The target was the bacterial UPF0234 protein Epro_0717.

Target sequence: MADKFSFDIVSEVDMMEVENAVNQSQKELANRFDFKGSKASLELNKNDKKITLVADDDFKMKALKDILEGRFAKRGISLKSLDYKSQEKAFEGYIRQVAEIISGLPSEKAKELAKIIRDSKIKVQTQIDGAKVKVISPKKDDLQQVIAYLKQVSFSLPLQFTNYR

Starting binder: GLSPEEREDGAFGARMIAVLFEDYDLGEISPREMARILAQLAELFERRGIPLEKMFRLVREYIRENQ

This is the structural model for those sequences.
């Protein structure tokens, strides 16, 4: 019976850091002269993992996203975790836009990741397990090759490699 | 000179640099911390579709136009 080694691939976001980034964004917004008199806002719903942005117009919405994304970057939260949904009309000509925070690998992304690993031709087994992908091999060198390969690939979500065995 | 779009990009870059460095004294940034900050800047610029070196060029020109 051969020994096997493994690690997990996850895409996790620390919601406490998200809350900190949103709080910093709100403070920055409150001090911006170009938003003086504006009803623009950022609001986090931690349970739903959604940030609701409200802005005067498309120009101000872009500026509001810049504020949010700067504070995300400062807190070390990957911008790939932000999934902006369609803009909607709000009160008095304002626009509203929801950003979903993707934490955990959605089923479609997990399947895509497994295919990317399969296409690498590195001889490993993959298992999709809930919101993560486990990579298994009798050789540690194969696992290290998968990690190196994935660090070079442009994937749509941030990846962390954890639970080494 | 900069086009209006390039001027907006330069101003954006300058603001992001200010945000990411706001808590640091220049002599207190380790090489590891600097690499992390530069990676954060690269992500912000890339999301806007601008390579890092181009953005620094735009930031430099933006500063020059404003004094």

Every structure and outcome here was computed, and none was measured.

## Trial 1: Position 23

We began with p.Asp23Arg, in a binder loop where the aspartate formed a salt bridge with target Lys74. The variant came out far behind the starting design in the prediction, with no reliable placement on the target. Reversing the charge probably turned attraction into repulsion.

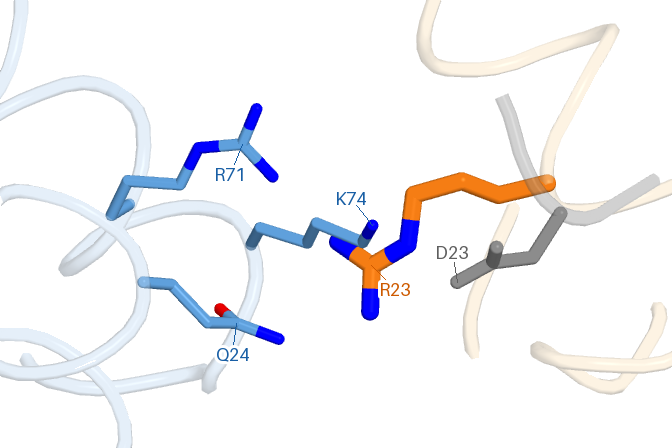
The edit p.Asp23Arg overlaid on the earlier pose near target Arg71 and Lys74, with the old side chain gray, the new one orange and target residues blue. The close-ups each come from a single predicted structure, whose polar contacts are dashed; the discussion ignores those that don't recur across predictions.

## Trial 2: Positions 8, 22 and 47

Next came p.Glu8Ser + p.Glu22Tyr + p.Arg47Tyr. Glu8 grazed target Phe59, Glu22 paired with target Arg71 and Lys74, and Arg47 bridged to target Glu69 while hydrogen-bonding to Leu79's backbone. The calculation strongly disfavored the combination and settled on no pose. Lost salt bridges were a plausible cause, though no edit was isolated.

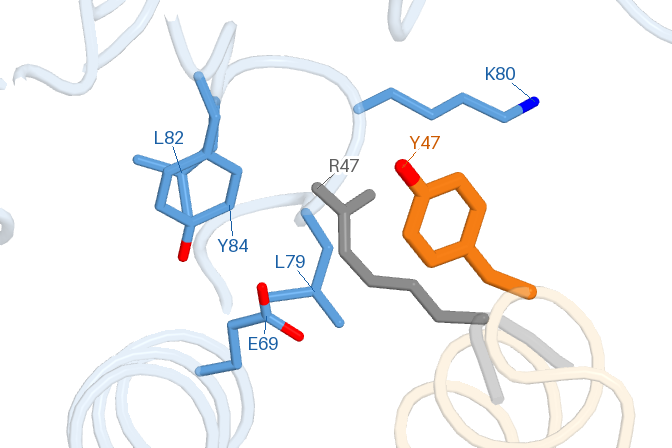
The edit p.Arg47Tyr overlaid on the earlier pose near target Glu69 and Leu79.

## Trial 3: Position 33

With p.Glu33Asp, we shortened a residue in the binder's second helix that made no lasting target contact. This came out ahead in the prediction and became the best design so far. The aspartate made none either, so contacts did not explain the gain.

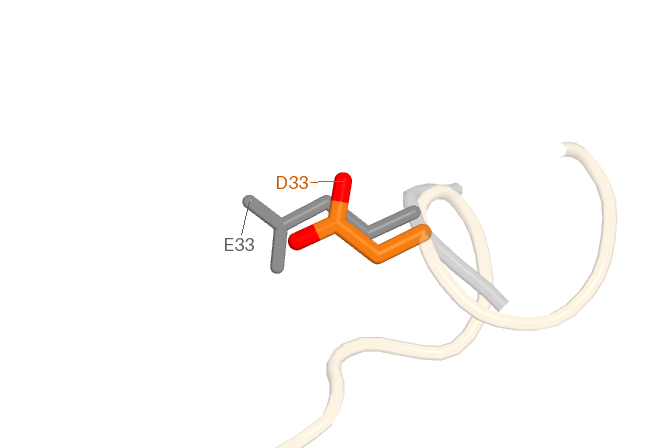
The edit p.Glu33Asp, with no target residue nearby.

## Trial 4: Position 16

In the binder's first helix, p.Met16Gln replaced a methionine that brushed target Asp66 and Gly70. The prediction put it far behind, without a dependable pose. Perhaps a polar amide was poorly suited to covering the helix surface that glycine leaves exposed.

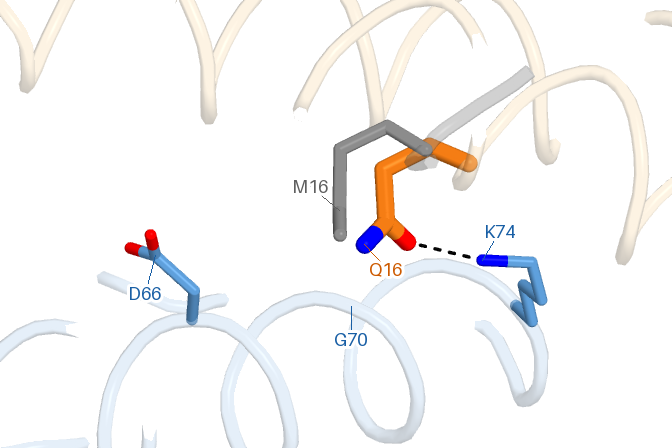
The edit p.Met16Gln near target Asp66, Gly70 and Lys74.

## Trial 5: Positions 11 and 26

The pair p.Ala11Glu + p.Leu26Pro changed the first helix and the following loop, at sites without steady target contact. The calculation favored it, and both edits were carried forward. Neither new residue engaged the target; proline may have stiffened the loop, but that was only a guess.

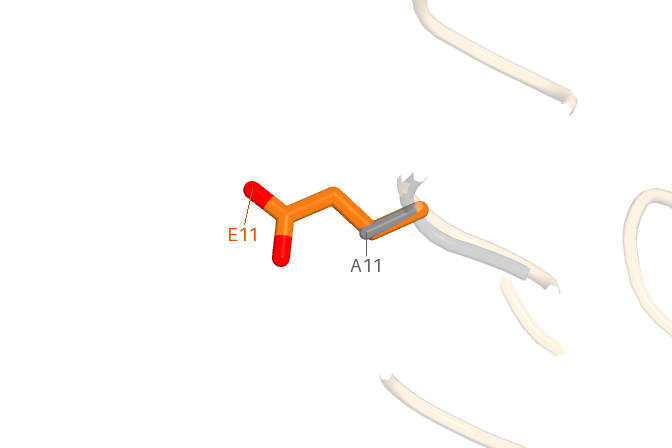
The edit p.Ala11Glu, with no target residue nearby.

## Trial 6: Position 44

Then came p.Leu44Lys, where the second helix's leucine rested against target Glu69, Gly70, Ala73 and Leu79. It fell far behind in the prediction, and the binder's placement became uncertain. Despite the nearby glutamate, burying a charge on this largely nonpolar patch was probably costly.

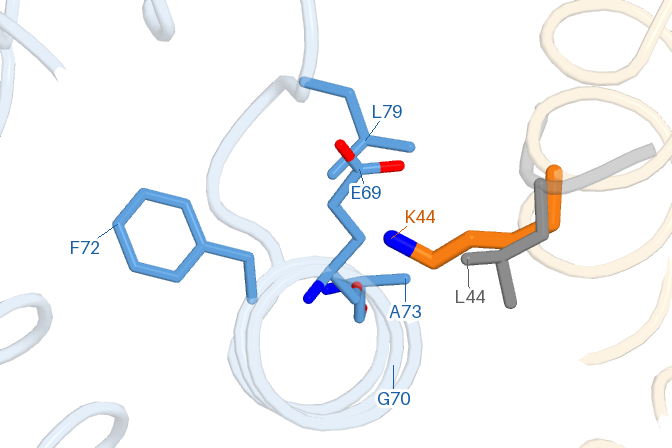
The edit p.Leu44Lys overlaid on the earlier pose near target Glu69, Ala73 and Leu79.

## Trial 7: Positions 15, 22 and 48

Consider p.Arg15Tyr + p.Glu22Asp + p.Arg48Ile. Arg15 lay against the like-charged target Arg32, Glu22 paired with target Arg71 and Lys74, and Arg48 with target Asp66. Together they were heavily disfavored by the calculation, yielding no trustworthy pose. Isoleucine could not keep a salt bridge and aspartate might have fallen short, but the effects were inseparable.

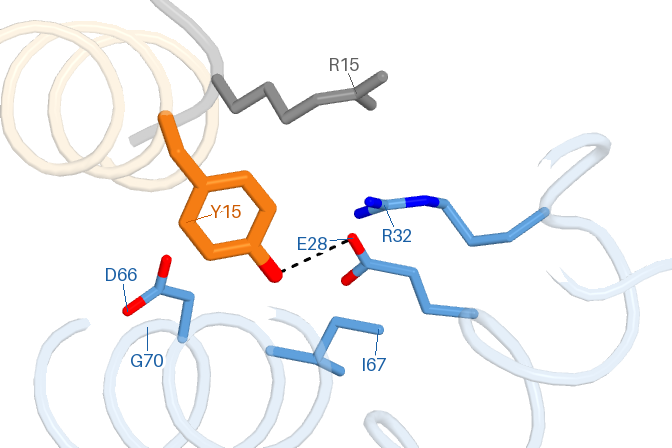
The edit p.Arg15Tyr near target Glu28, Arg32 and Asp66.

## Trial 8: Positions 12 and 48

Both sites in p.Phe12His + p.Arg48Tyr faced target Asp66, the phenylalanine leaning on it and the arginine pairing with its charge. The variant came out far behind, with no clear predicted arrangement. Weaker packing, the missing charge, or both could have been responsible.

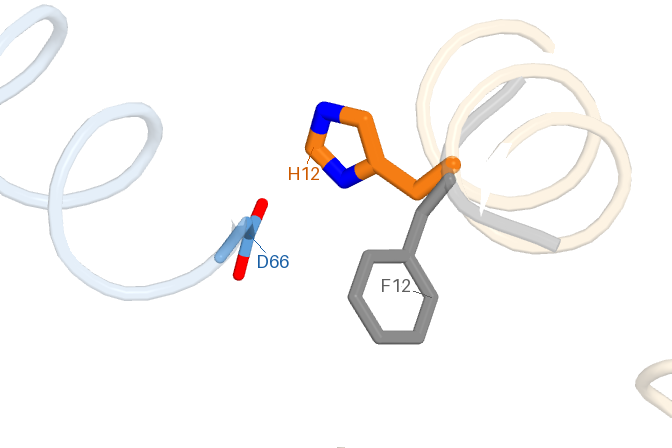
The edit p.Phe12His overlaid on the earlier pose beside target Asp66.

## Trial 9: Positions 40, 51 and 66

In p.Gln40Arg + p.Pro51Ser + p.Asn66Arg, only Gln40 had steadily touched the target, lying against Ala73 and hydrogen-bonding to its backbone. Favored by the calculation, this became the best design so far. Arg40 kept those contacts and also reached target Lys74's backbone, while binder Met16 settled onto target Gly70. The other new residues stayed clear. Arginine's long reach toward carbonyls at the end of a target helix may have helped, though it was never tested alone.

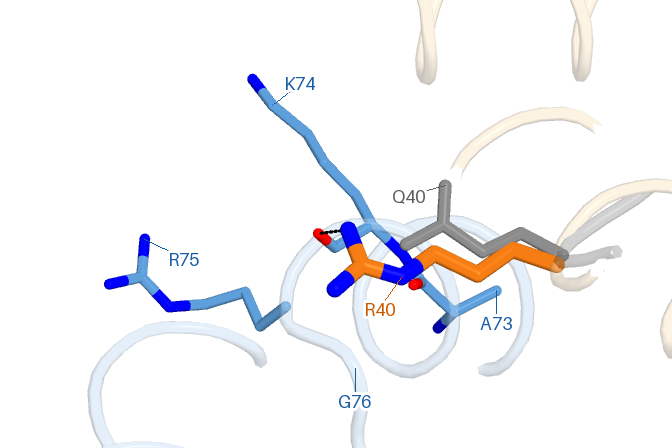
The edit p.Gln40Arg near target Ala73, Lys74 and Gly76.

## Trial 10: Position 63

The edit p.Ile63Val trimmed a residue in the binder's third helix, away from the interface. It came out about level in the prediction and was not kept. Valine also stayed off the target, presumably leaving little to change.

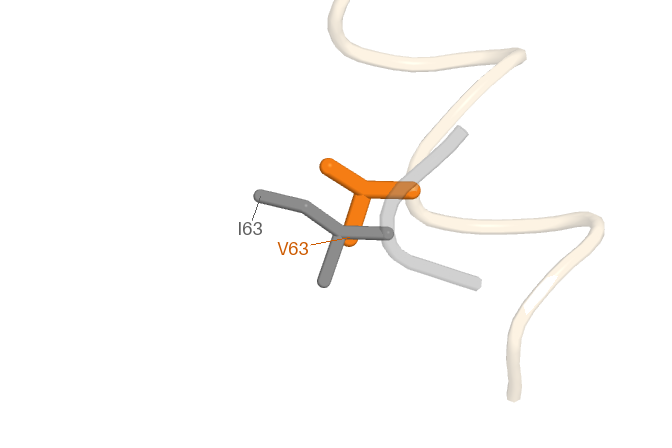
The edit p.Ile63Val, with no target residue nearby.

## Trial 11: Position 44 again

With p.Leu44Val, we returned to the leucine covering target Glu69, Ala73 and Leu79. The calculation disfavored it, though less severely than lysine. Valine only skimmed those residues, suggesting that this site needed reach as well as nonpolar character.

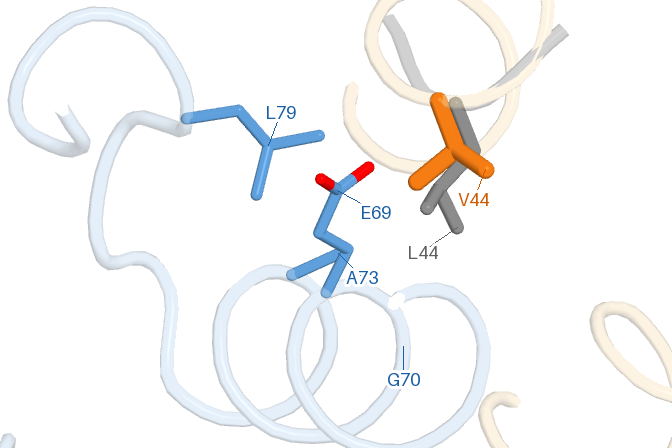
The edit p.Leu44Val near target Glu69, Ala73 and Leu79.

## Trial 12: Positions 40, 43 and 48

Next was p.Arg40Ser + p.Glu43Asp + p.Arg48Met. Arg40 hydrogen-bonded to the target backbone at Ala73 and Lys74, Glu43 to target Ser78 and Leu79's backbone, and Arg48 paired with target Asp66. The prediction left this far behind, with no convincing pose. Shorter side chains and lost charges probably disrupted these links, in unknown shares.

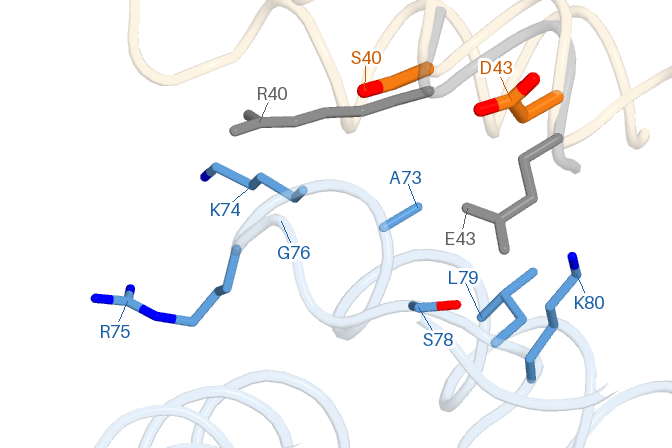
The edits p.Arg40Ser + p.Glu43Asp overlaid on the earlier pose near target Ala73, Lys74, Ser78 and Leu79.

## Trial 13: Position 15

What about p.Arg15Glu, reversing the charge that lay against target Arg32? It came out behind in the prediction. The glutamate made only glancing contact and no salt bridge, so the arginine's packing may have outweighed its repulsion.

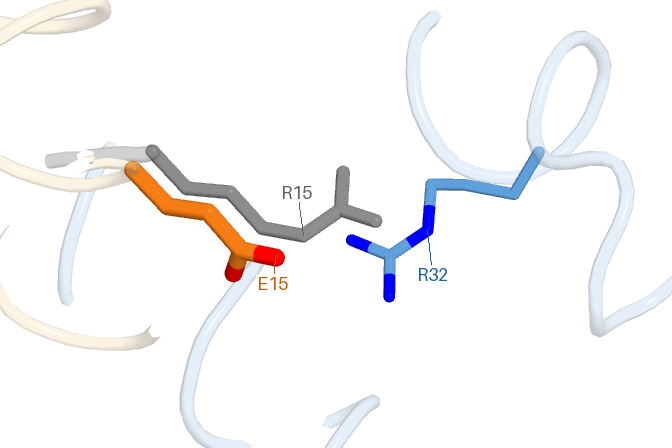
The edit p.Arg15Glu beside target Arg32.

## Trial 14: Positions 23 and 44

In p.Asp23Asn + p.Leu44Asp, the old aspartate paired with target Lys74, and the leucine covered target Glu69, Ala73 and Leu79. The calculation strongly disfavored the pair and found no stable placement. An acid on that patch, beside a glutamate, seemed a likely problem, but the lost salt bridge could also have mattered.

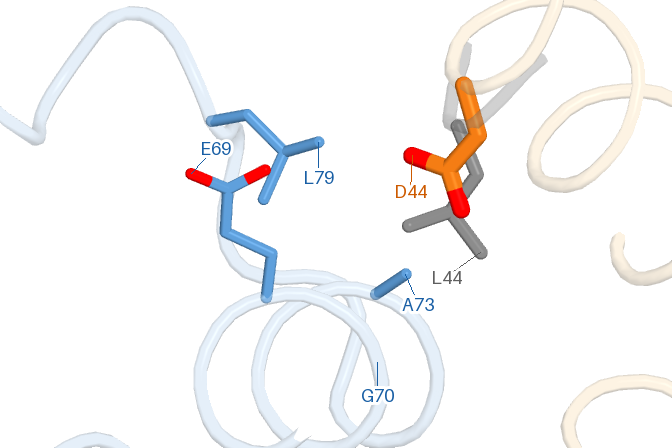
The edit p.Leu44Asp overlaid on the earlier pose near target Glu69, Ala73 and Leu79.

## Trial 15: Position 24

The edit p.Tyr24Val replaced a loop tyrosine that had no consistent target contact. It came out ahead in the prediction and was carried forward. Valine just grazed target Lys74, but its neighbors shifted. Binder Leu20 and Glu22 gained backbone hydrogen bonds to that lysine, while Val19 and Glu22 stopped packing against it and Glu22 lost its salt bridge there. The smaller residue may have let the loop fit differently around the lysine.

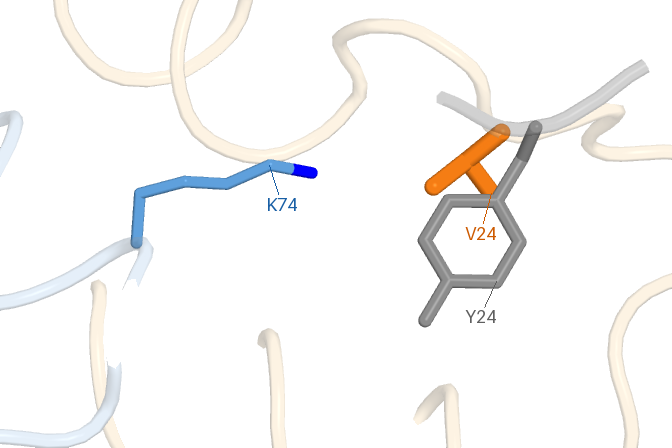
The edit p.Tyr24Val beside target Lys74.

## Trial 16: Position 16 again

With p.Met16Arg, we revisited the methionine, now resting on target Gly70. The calculation disfavored it by a wide margin, and no credible pose emerged. As with glutamine, a polar end probably suited this close contact poorly.

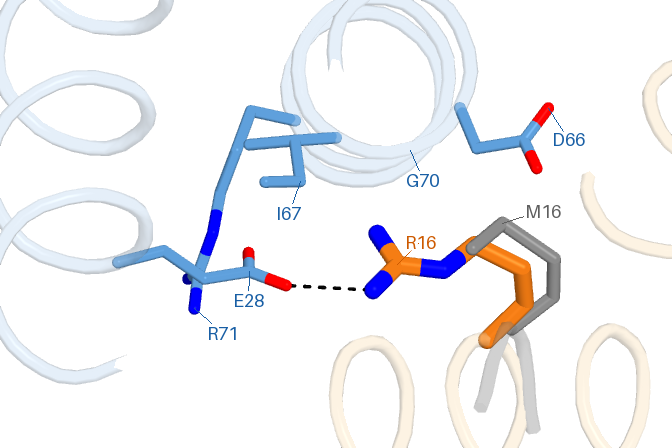
The edit p.Met16Arg near target Asp66, Gly70 and Arg71.

## What the predictions favored

The best design overall came from trial 15, far ahead of the start and with a confidently predicted interface. It carried p.Ala11Glu + p.Tyr24Val + p.Leu26Pro + p.Glu33Asp + p.Gln40Arg + p.Pro51Ser + p.Asn66Arg.

Final binder: GLSPEEREDGEFGARMIAVLFEDVDPGEISPRDMARILARLAELFERRGISLEKMFRLVREYIRERQ

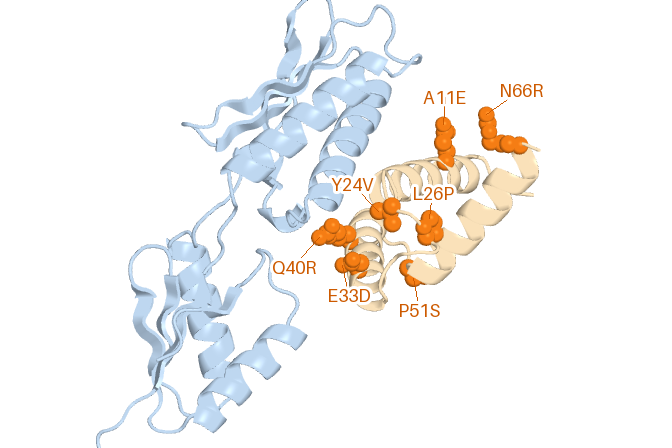
The whole final complex, with the target pale blue, the binder pale orange and side chains differing from the start as orange spheres.

So what did this target want? The predictions favored a nonpolar center, with binder Leu44 over target Ala73 and Leu79, and Met16 on target Gly70. Binder Phe12, Val19 and Leu20 extended that cover along the target helix.

Around it, they favored designs with long polar side chains. Binder Arg47, Arg48 and Glu22 paired with target Glu69, Asp66 and Arg71, respectively, while binder Arg40 and Glu43 reached the target backbone at Lys74 and Leu79. These positions were only edited in groups, so their individual worth remained uncertain. In the binder's loop, valine was preferred to tyrosine at 24, and aspartate to arginine at 23, although that salt bridge was not among the final contacts.

The predictions argued against polar residues at binder position 16, charged or shorter ones at 44, stripping several salt bridges together, and swapping Arg15 for glutamate merely because it faced another arginine.